# Nanobody substitutions against a HigA family antidote protein

The target was an addiction module antidote protein of the HigA family, with the sequence: MLKRNLPPVHPGEILREDYINEHNLTITEVAEGLGIARANLSAIVNGRAGISPEMAVKLAEAFGNTPQFWGNLQKNYELWHAERTVNRSKIRHFWEEWKSVQPT

The starting nanobody, numbered sequentially like the target, was: QVQLVESGGGLVQPGGSLRLSCAASGSTSRRSVKGWYRQAPGKQRELVAHIYYADNTDYADSVKGRFTISRDNAKNTVYLQMNSLKPEDTAVYYCNESKWTIRDGIFIIDEDYESWGQGTQVTVSS

Computed backbone of the complex, before any changes:
């Protein structure tokens, strides 16, 4: 079997389940540890807000992983949804590979 | 020993419904991906539905809106509710379990941990 990709989950779900709940932390204490408002962290873990690059750095410092872990999760989530919502039918194709083949 | 046992297949008229069940032994991983695949005569096995992390689901376009995957973690059982069945749905349906992993922010099924059931026949015939 070939390896297959799954649709991405919101990175806030991963933060909530694998980093906060799994370790018996609360939203309040994590927000205090990050130096942010509880409402801001709540928005992220409930999927209402994304993880900014600044937040990715804070999470990586707090939890001992990399900013790229959080940033890549957010980027791939956003791209997956954009690819399914953006209308491409009227986008101009600029490059020469769109030229017709010349007979020889 | 990891074992997957399907049930609920059978013969049904077009427009009818069936509910498939898959009972699993020994799986409790938060990183499991569970699902259903099907194989019609002369065709390659194809994805029908997955259920994974925090009950996120993924469906083949051909079944979306008609089929629903669900699970009961207490019973270690996955279900496929199949409604509005068509002759094109005729196939052997296989229960599948694997693990997912994250590589560069992408959720990937790791086939090294993959298990398959023996299959259950679904026939939709007028």

All structures and binding effects described here were predicted by computation, and none was measured.

## D104S + E111R

Both substitutions lay in CDR3. Asp104 hydrogen-bonded through its backbone to target Asn76, while Glu111 bonded to the backbone of target Met1 and Lys3 and packed against Lys3. With D104S + E111R on the binder, predicted affinity increased relative to the starting design, and this candidate became the reference.

Ser104 kept the Asn76 bond. Arg111 kept the Lys3 backbone bond and, along with binder Trp116, now lay against target Leu2, though binder Tyr37 lost its bond to target Arg4. Better packing around Leu2 may have helped, but neither substitution was tested alone.

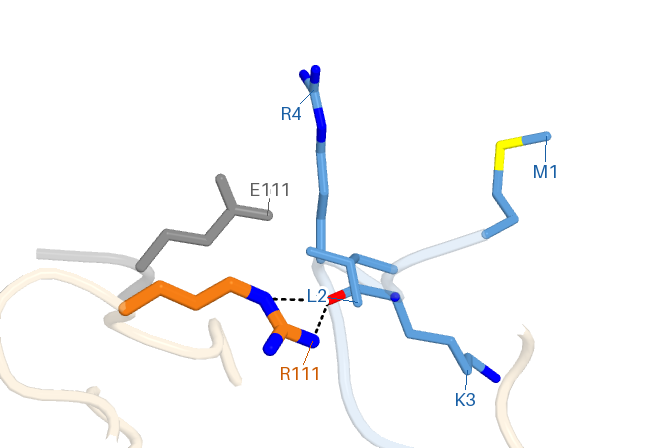
E111R beside target Met1, Leu2, Lys3 and Arg4, with the old side chain in gray, the new one in orange and target residues in blue. In every panel, a dashed line is a polar contact in that particular model; a bond that most other predictions lack is treated as absent in the text.

## Y52R + W100Y

Tyr52 in CDR2 rested on target Leu6, Pro7 and Val9 and hydrogen-bonded to the Pro7 backbone. Trp100 in CDR3 also lay on Leu6. Y52R + W100Y left the nanobody a far weaker predicted binder than the reference.

No reliable pose emerged. Arginine may have suited this nonpolar stretch poorly, although the smaller ring at position 100 could also have contributed.

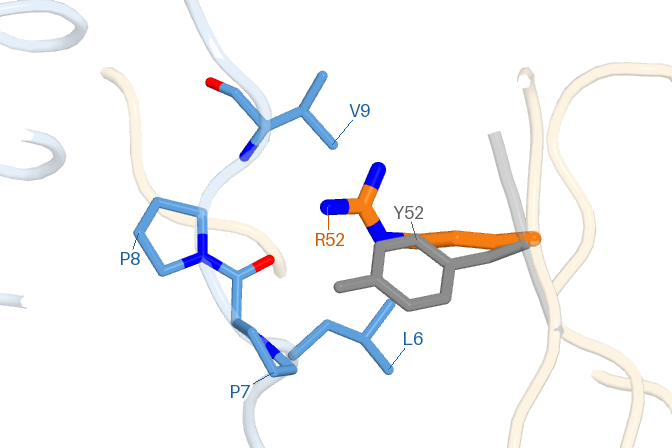
Y52R laid onto the earlier design's pose, near target Leu6, Pro7, Pro8 and Val9.

## Y52W

This candidate exchanged Tyr52, with its nonpolar contacts and its bond to the target Pro7 backbone, for a larger aromatic residue. The predicted effect of Y52W on affinity was strongly detrimental.

Trp52 still covered target Leu6, Pro7 and Val9 but made no hydrogen bond. Binder Trp100 also came off Leu6, and Ile109 stopped packing on target Arg4. Nonpolar contact alone was apparently insufficient without tyrosine's hydroxyl and shape.

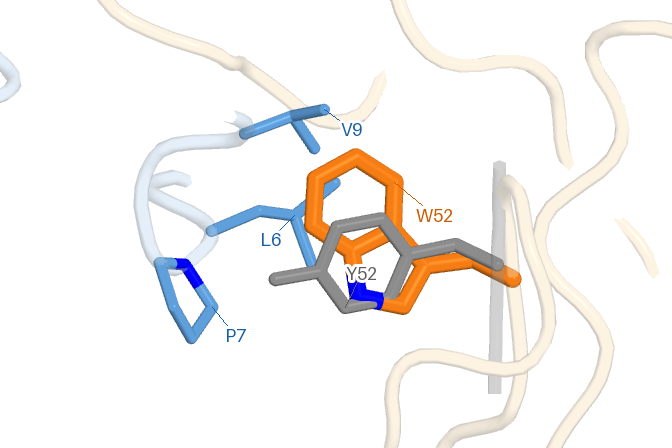
Y52W beside target Leu6, Pro7 and Val9.

## Y53H

Tyr53 in CDR2 sat against target Val9 and the helical residues Glu13, Ile14, Glu17 and Asp18, hydrogen-bonding to Asp18 and the Glu13 backbone. Due to Y53H, the modelled interaction was reinforced, and the candidate became the reference, retaining Ser104 and Arg111.

His53 touched the same residues and kept a bond to Asp18, but now bonded to the Glu13 side chain. A compact ring with two nitrogens probably suited this cluster of carboxylates better.

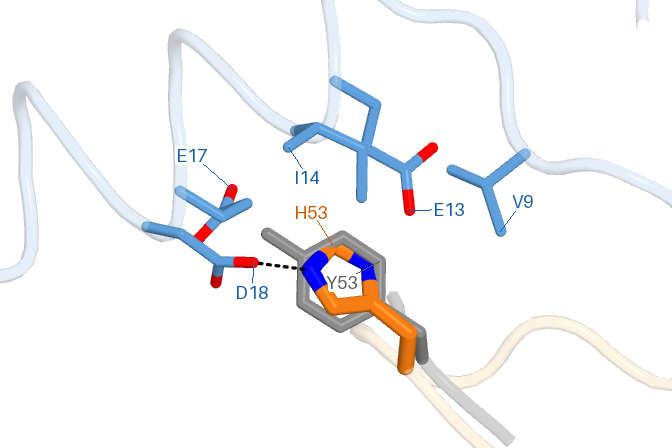
Y53H among target Val9, Glu13, Ile14, Glu17 and Asp18.

## Y52L

In the new reference, binder Tyr52 lay on target Leu6 and Val9 and still bonded to the Pro7 backbone. For Y52L, binding was expected to fall steeply.

The complex could not be modelled with confidence. Leucine is hydrophobic but lacks both the flat ring and the hydroxyl, which again suggested that the site needed more than a greasy side chain.

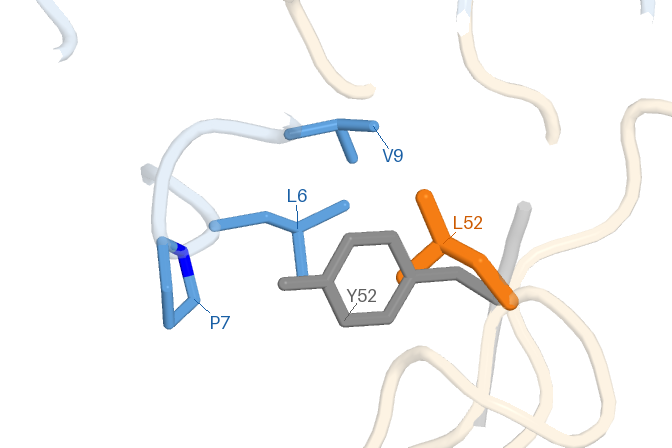
Y52L laid onto the earlier design's pose, near target Leu6, Pro7 and Val9.

## A54P + N56L

In CDR2, Ala54 packed against target Glu13 and Glu17, and Asn56 hydrogen-bonded to Glu13. The variant A54P + N56L had much lower predicted affinity than the reference.

It gave no dependable pose. Proline restricts the backbone and leucine's side chain cannot hydrogen-bond to a carboxylate, so either could have disturbed the loop's fit against the acidic helix.

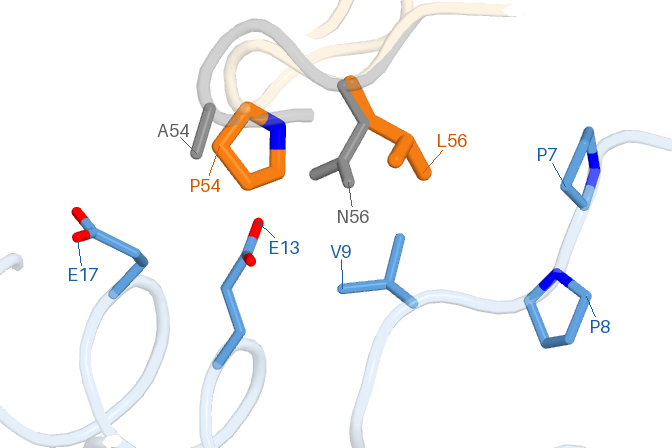
A54P + N56L laid onto the earlier design's pose, near target Val9, Glu13 and Glu17.

## W100Q

Trp100 in CDR3 presented its broad ring to target Leu6. W100Q left the nanobody a weaker binder in the prediction.

Gln100 only grazed Leu6. Binder His53 also lost its contact with target Val9 and its bond to Glu13, and Ile102 parted from target Phe69. The tryptophan seemed both to cover the leucine and to support nearby contacts, which a slimmer polar side chain did less well.

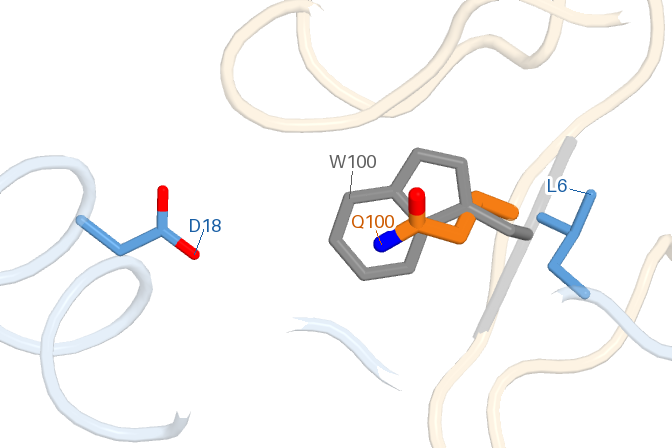
W100Q with target Leu6 and Asp18.

## G105K + I108L

Both CDR3 residues were peripheral: Gly105 brushed target Asn72, Leu73 and Asn76, and Ile108 lightly touched target Arg4 and Asn5. The computed effect of G105K + I108L on affinity was severely detrimental.

No trustworthy pose was found, and the sparse original contacts did not explain this. The loop may have needed glycine's small size or flexibility, but the two substitutions could not be separated.

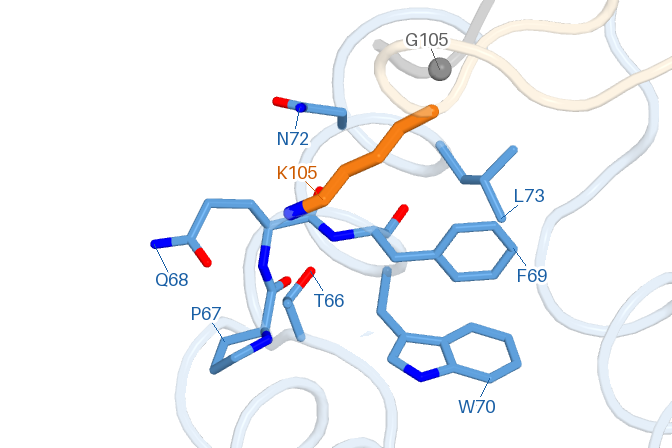
G105K laid onto the earlier design's pose, near target Phe69, Asn72 and Leu73.

## F107L + R111Y

Phe107 in CDR3 made a backbone-to-backbone hydrogen bond with target Leu6 and nestled among Leu6, Pro8, Val9, Ile14 and Leu73. Binder Arg111 touched target Leu2 and bonded to the Lys3 backbone. With F107L + R111Y, the predicted interaction was essentially undisturbed, and the reference was kept.

Leu107 retained the backbone bond but reached only Leu6 and Val9. Tyr111 spread over target Met1, Leu2 and Lys3, while binder Asp58 lost its salt bridge to Lys3. Gains, including a backbone bond from binder Ala54 to target Glu13, may have offset the losses.

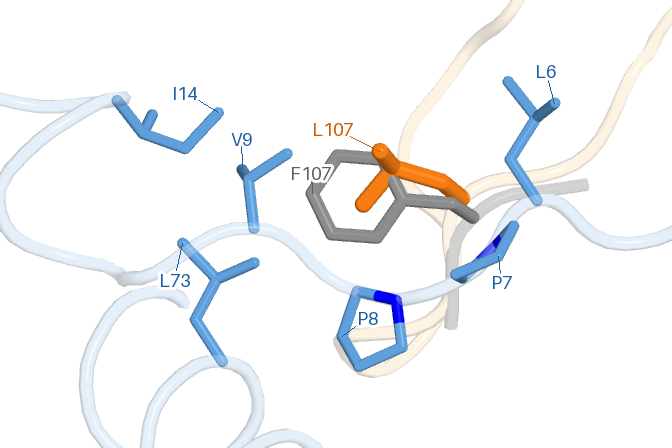
F107L among target Leu6, Pro8, Val9, Ile14 and Leu73.

## I109W + R111I

Ile109 in CDR3 ran along target Lys3 through Leu6, pairing its backbone with that of Arg4. Binder Arg111 held target Leu2 and the Lys3 backbone. For I109W + R111I, the model expected binding to fall.

Trp109 still touched Arg4, Asn5 and Leu6 but lost the backbone pairing, and Ile111 packed only on Arg4. The salt bridge from binder Asp58 to Lys3 disappeared, as did Trp100's contact with Leu6. New contacts elsewhere apparently did not make up for the looser hold on the target's N-terminal segment.

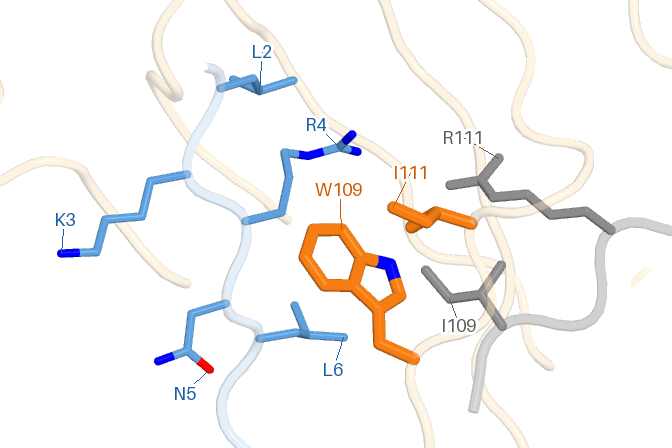
I109W + R111I along target Leu2, Lys3, Arg4, Asn5 and Leu6.

## A54Y

The methyl group of binder Ala54 lay against target Glu13 and Glu17. With A54Y on the binder, computed affinity decreased sharply relative to the reference.

Despite its size, Tyr54 hardly touched either glutamate. Binder His53 stopped packing on target Asp18, and framework Tyr37 and Leu47 lost target Leu2 and Lys3, respectively. The ring probably did not fit against the helix and unsettled the wider interface.

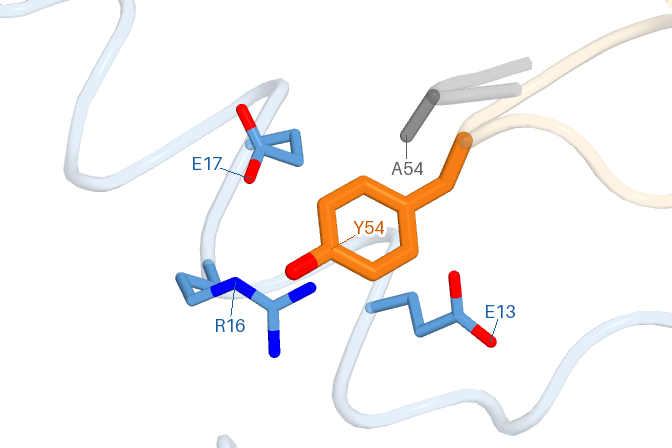
A54Y beside target Glu13, Arg16 and Glu17.

## H53Y + F107V

Binder His53 bonded to target Glu13 and Asp18, while Phe107 occupied the nonpolar patch between target Leu6, Ile14 and Leu73. H53Y + F107V left the nanobody a much weaker predicted binder.

The pose became too uncertain to interpret. Restoring tyrosine reversed an earlier gain, but Tyr53 had been compatible with a defined complex. This suggested that the short, branched Val107 added to the loss, although it was never tested alone.

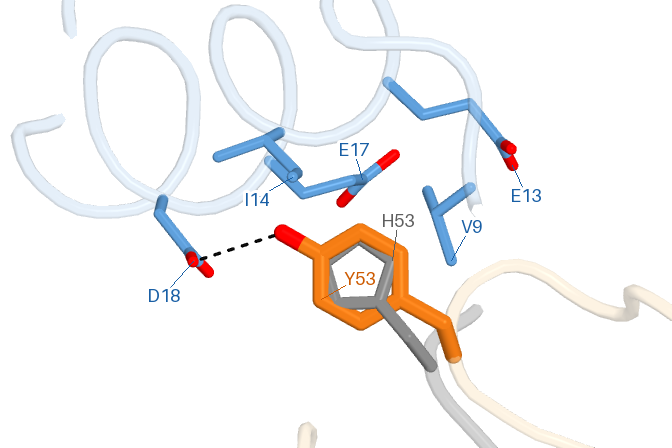
H53Y among target Val9, Glu13, Ile14, Glu17 and Asp18.

## R30D + Y52P

Arg30 in CDR1 made only glancing contact with target Asp18 and Glu22, whereas Tyr52 engaged target Leu6, Val9 and the Pro7 backbone. The expected effect of R30D + Y52P on affinity was heavily detrimental.

No convincing complex was obtained. Losing Tyr52 could have been enough, given the earlier candidates, and Asp30 would also have brought negative charge toward acidic target residues.

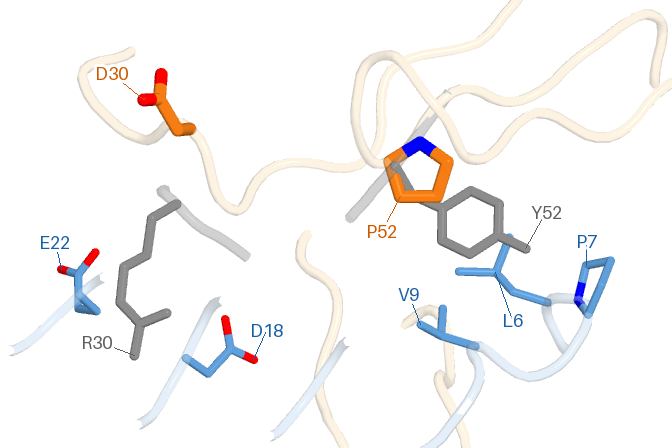
R30D + Y52P laid onto the earlier design's pose, near target Leu6, Pro7, Val9, Asp18 and Glu22.

## G105S

This candidate added a small polar side chain at Gly105, where CDR3 skimmed target Asn72, Leu73 and Asn76. Due to G105S, the modelled interaction was undermined.

Ser105 packed on Asn72 and bonded through its backbone to Asn76, but neighbouring Ser104 lost its own Asn76 bond. Binder His53 also stopped packing on target Asp18, while Trp100 gained target Ile14. Even a small side chain appeared to rearrange the loop at a net cost.

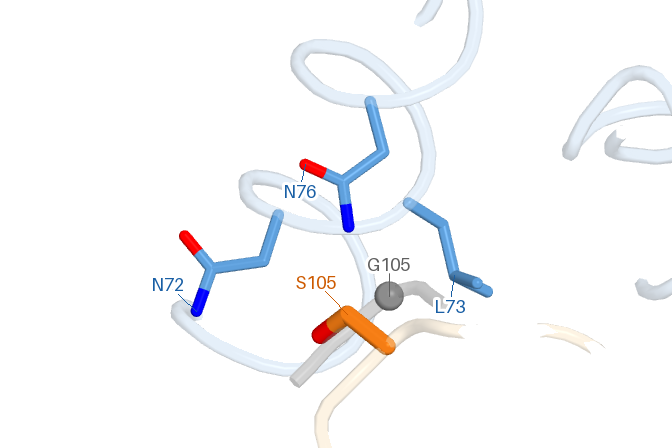
G105S beside target Asn72, Leu73 and Asn76.

## Y52D

Here a short acidic residue replaced binder Tyr52, which had spanned target Leu6, Val9 and the Pro7 backbone. For Y52D, binding was predicted to drop substantially.

Asp52 scarcely reached Leu6 and Pro7, and the pose shifted. Binder Arg31 moved onto target Val9 and Ile14, while His53 lost its packing on Ile14 and Glu17 and its bond to Asp18. Tyr52 had probably helped to position CDR2 as a whole.

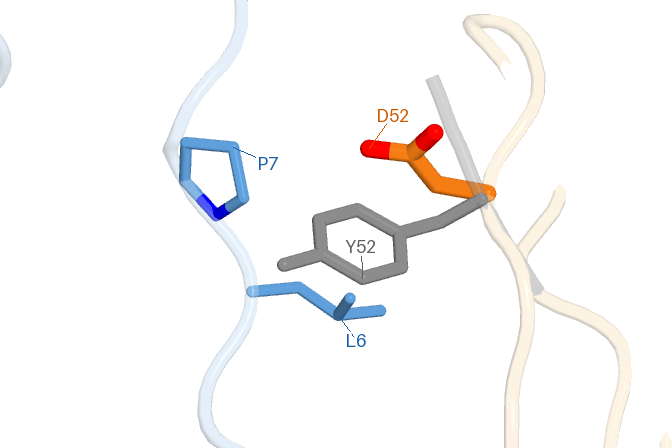
Y52D with the old binder laid onto the new pose, near target Leu6 and Pro7.

## N56H

Asn56 in CDR2 contributed a hydrogen bond to target Glu13. The variant N56H roughly matched the reference in predicted affinity and was not carried forward.

His56 preserved the bond and added packing against target Val9 and Glu13. The extra contact brought no evident benefit, suggesting that either polar side chain could serve here.

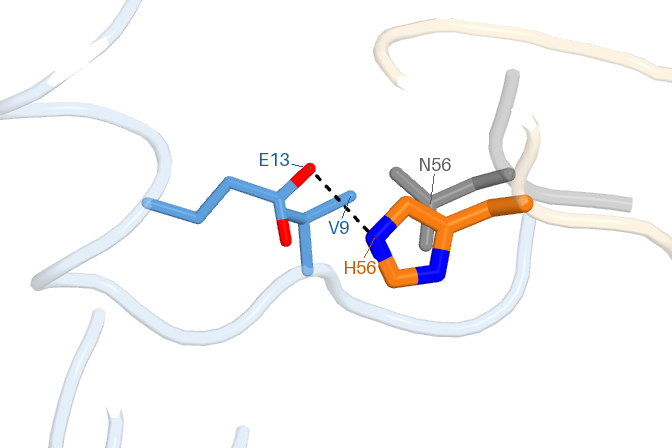
N56H beside target Val9 and Glu13.

## Y52H + I106M

Binder Tyr52 covered target Leu6 and Val9 and bonded to the Pro7 backbone, while Ile106 in CDR3 barely met target Asn5 and Asn76. Y52H + I106M left the nanobody a far weaker binder in the model.

Met106 packed on both asparagines, but His52 retained only Leu6, and binder His53 lost its bond to target Asp18. The shorter ring at position 52 was the likelier cause, given the other substitutions there, though Met106 could not be excluded.

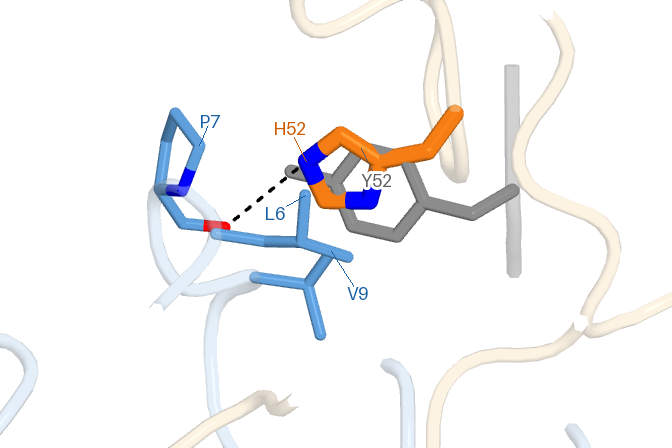
Y52H beside target Leu6, Pro7 and Val9.

## What the predictions favor against this target

The best design carried Y53H + D104S + E111R. It had a confidently modelled interface and was predicted to bind far better than the starting nanobody.

Its sequence was: QVQLVESGGGLVQPGGSLRLSCAASGSTSRRSVKGWYRQAPGKQRELVAHIYHADNTDYADSVKGRFTISRDNAKNTVYLQMNSLKPEDTAVYYCNESKWTIRSGIFIIDRDYESWGQGTQVTVSS

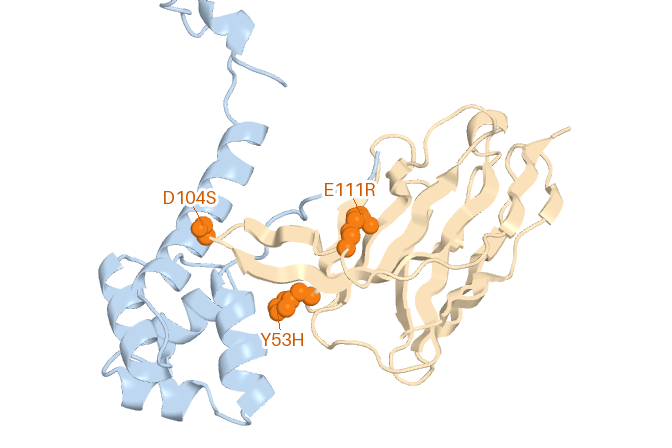
The whole final complex, with the target in pale blue, the binder in pale orange and side chains that differ from the start as orange spheres.

The predictions favored a binder that held the target's N-terminal segment through both backbone bonds and nonpolar packing. Tyr52 was central, covering target Leu6 and Val9 while bonding to the Pro7 backbone, and every candidate that replaced it fared far worse. Binder Trp100 added a large ring against Leu6, and Phe107 and Ile109 paired with the backbone of target Leu6 and Arg4. Position 107 appeared to need a sizeable hydrophobic side chain, with leucine tolerated alongside Tyr111. Arg111 sat against target Leu2 and Lys3, although its benefit was seen only together with Ser104.

At the acidic helix bearing target Glu13, Glu17 and Asp18, the predictions favored compact hydrogen-bonding side chains: histidine at binder position 53 and asparagine or histidine at 56, with a small alanine at 54. They argued against replacing Tyr52, putting bulk at 54, trading Trp100 for a slim polar residue, adding a side chain at Gly105, or breaking the backbone pairing along CDR3.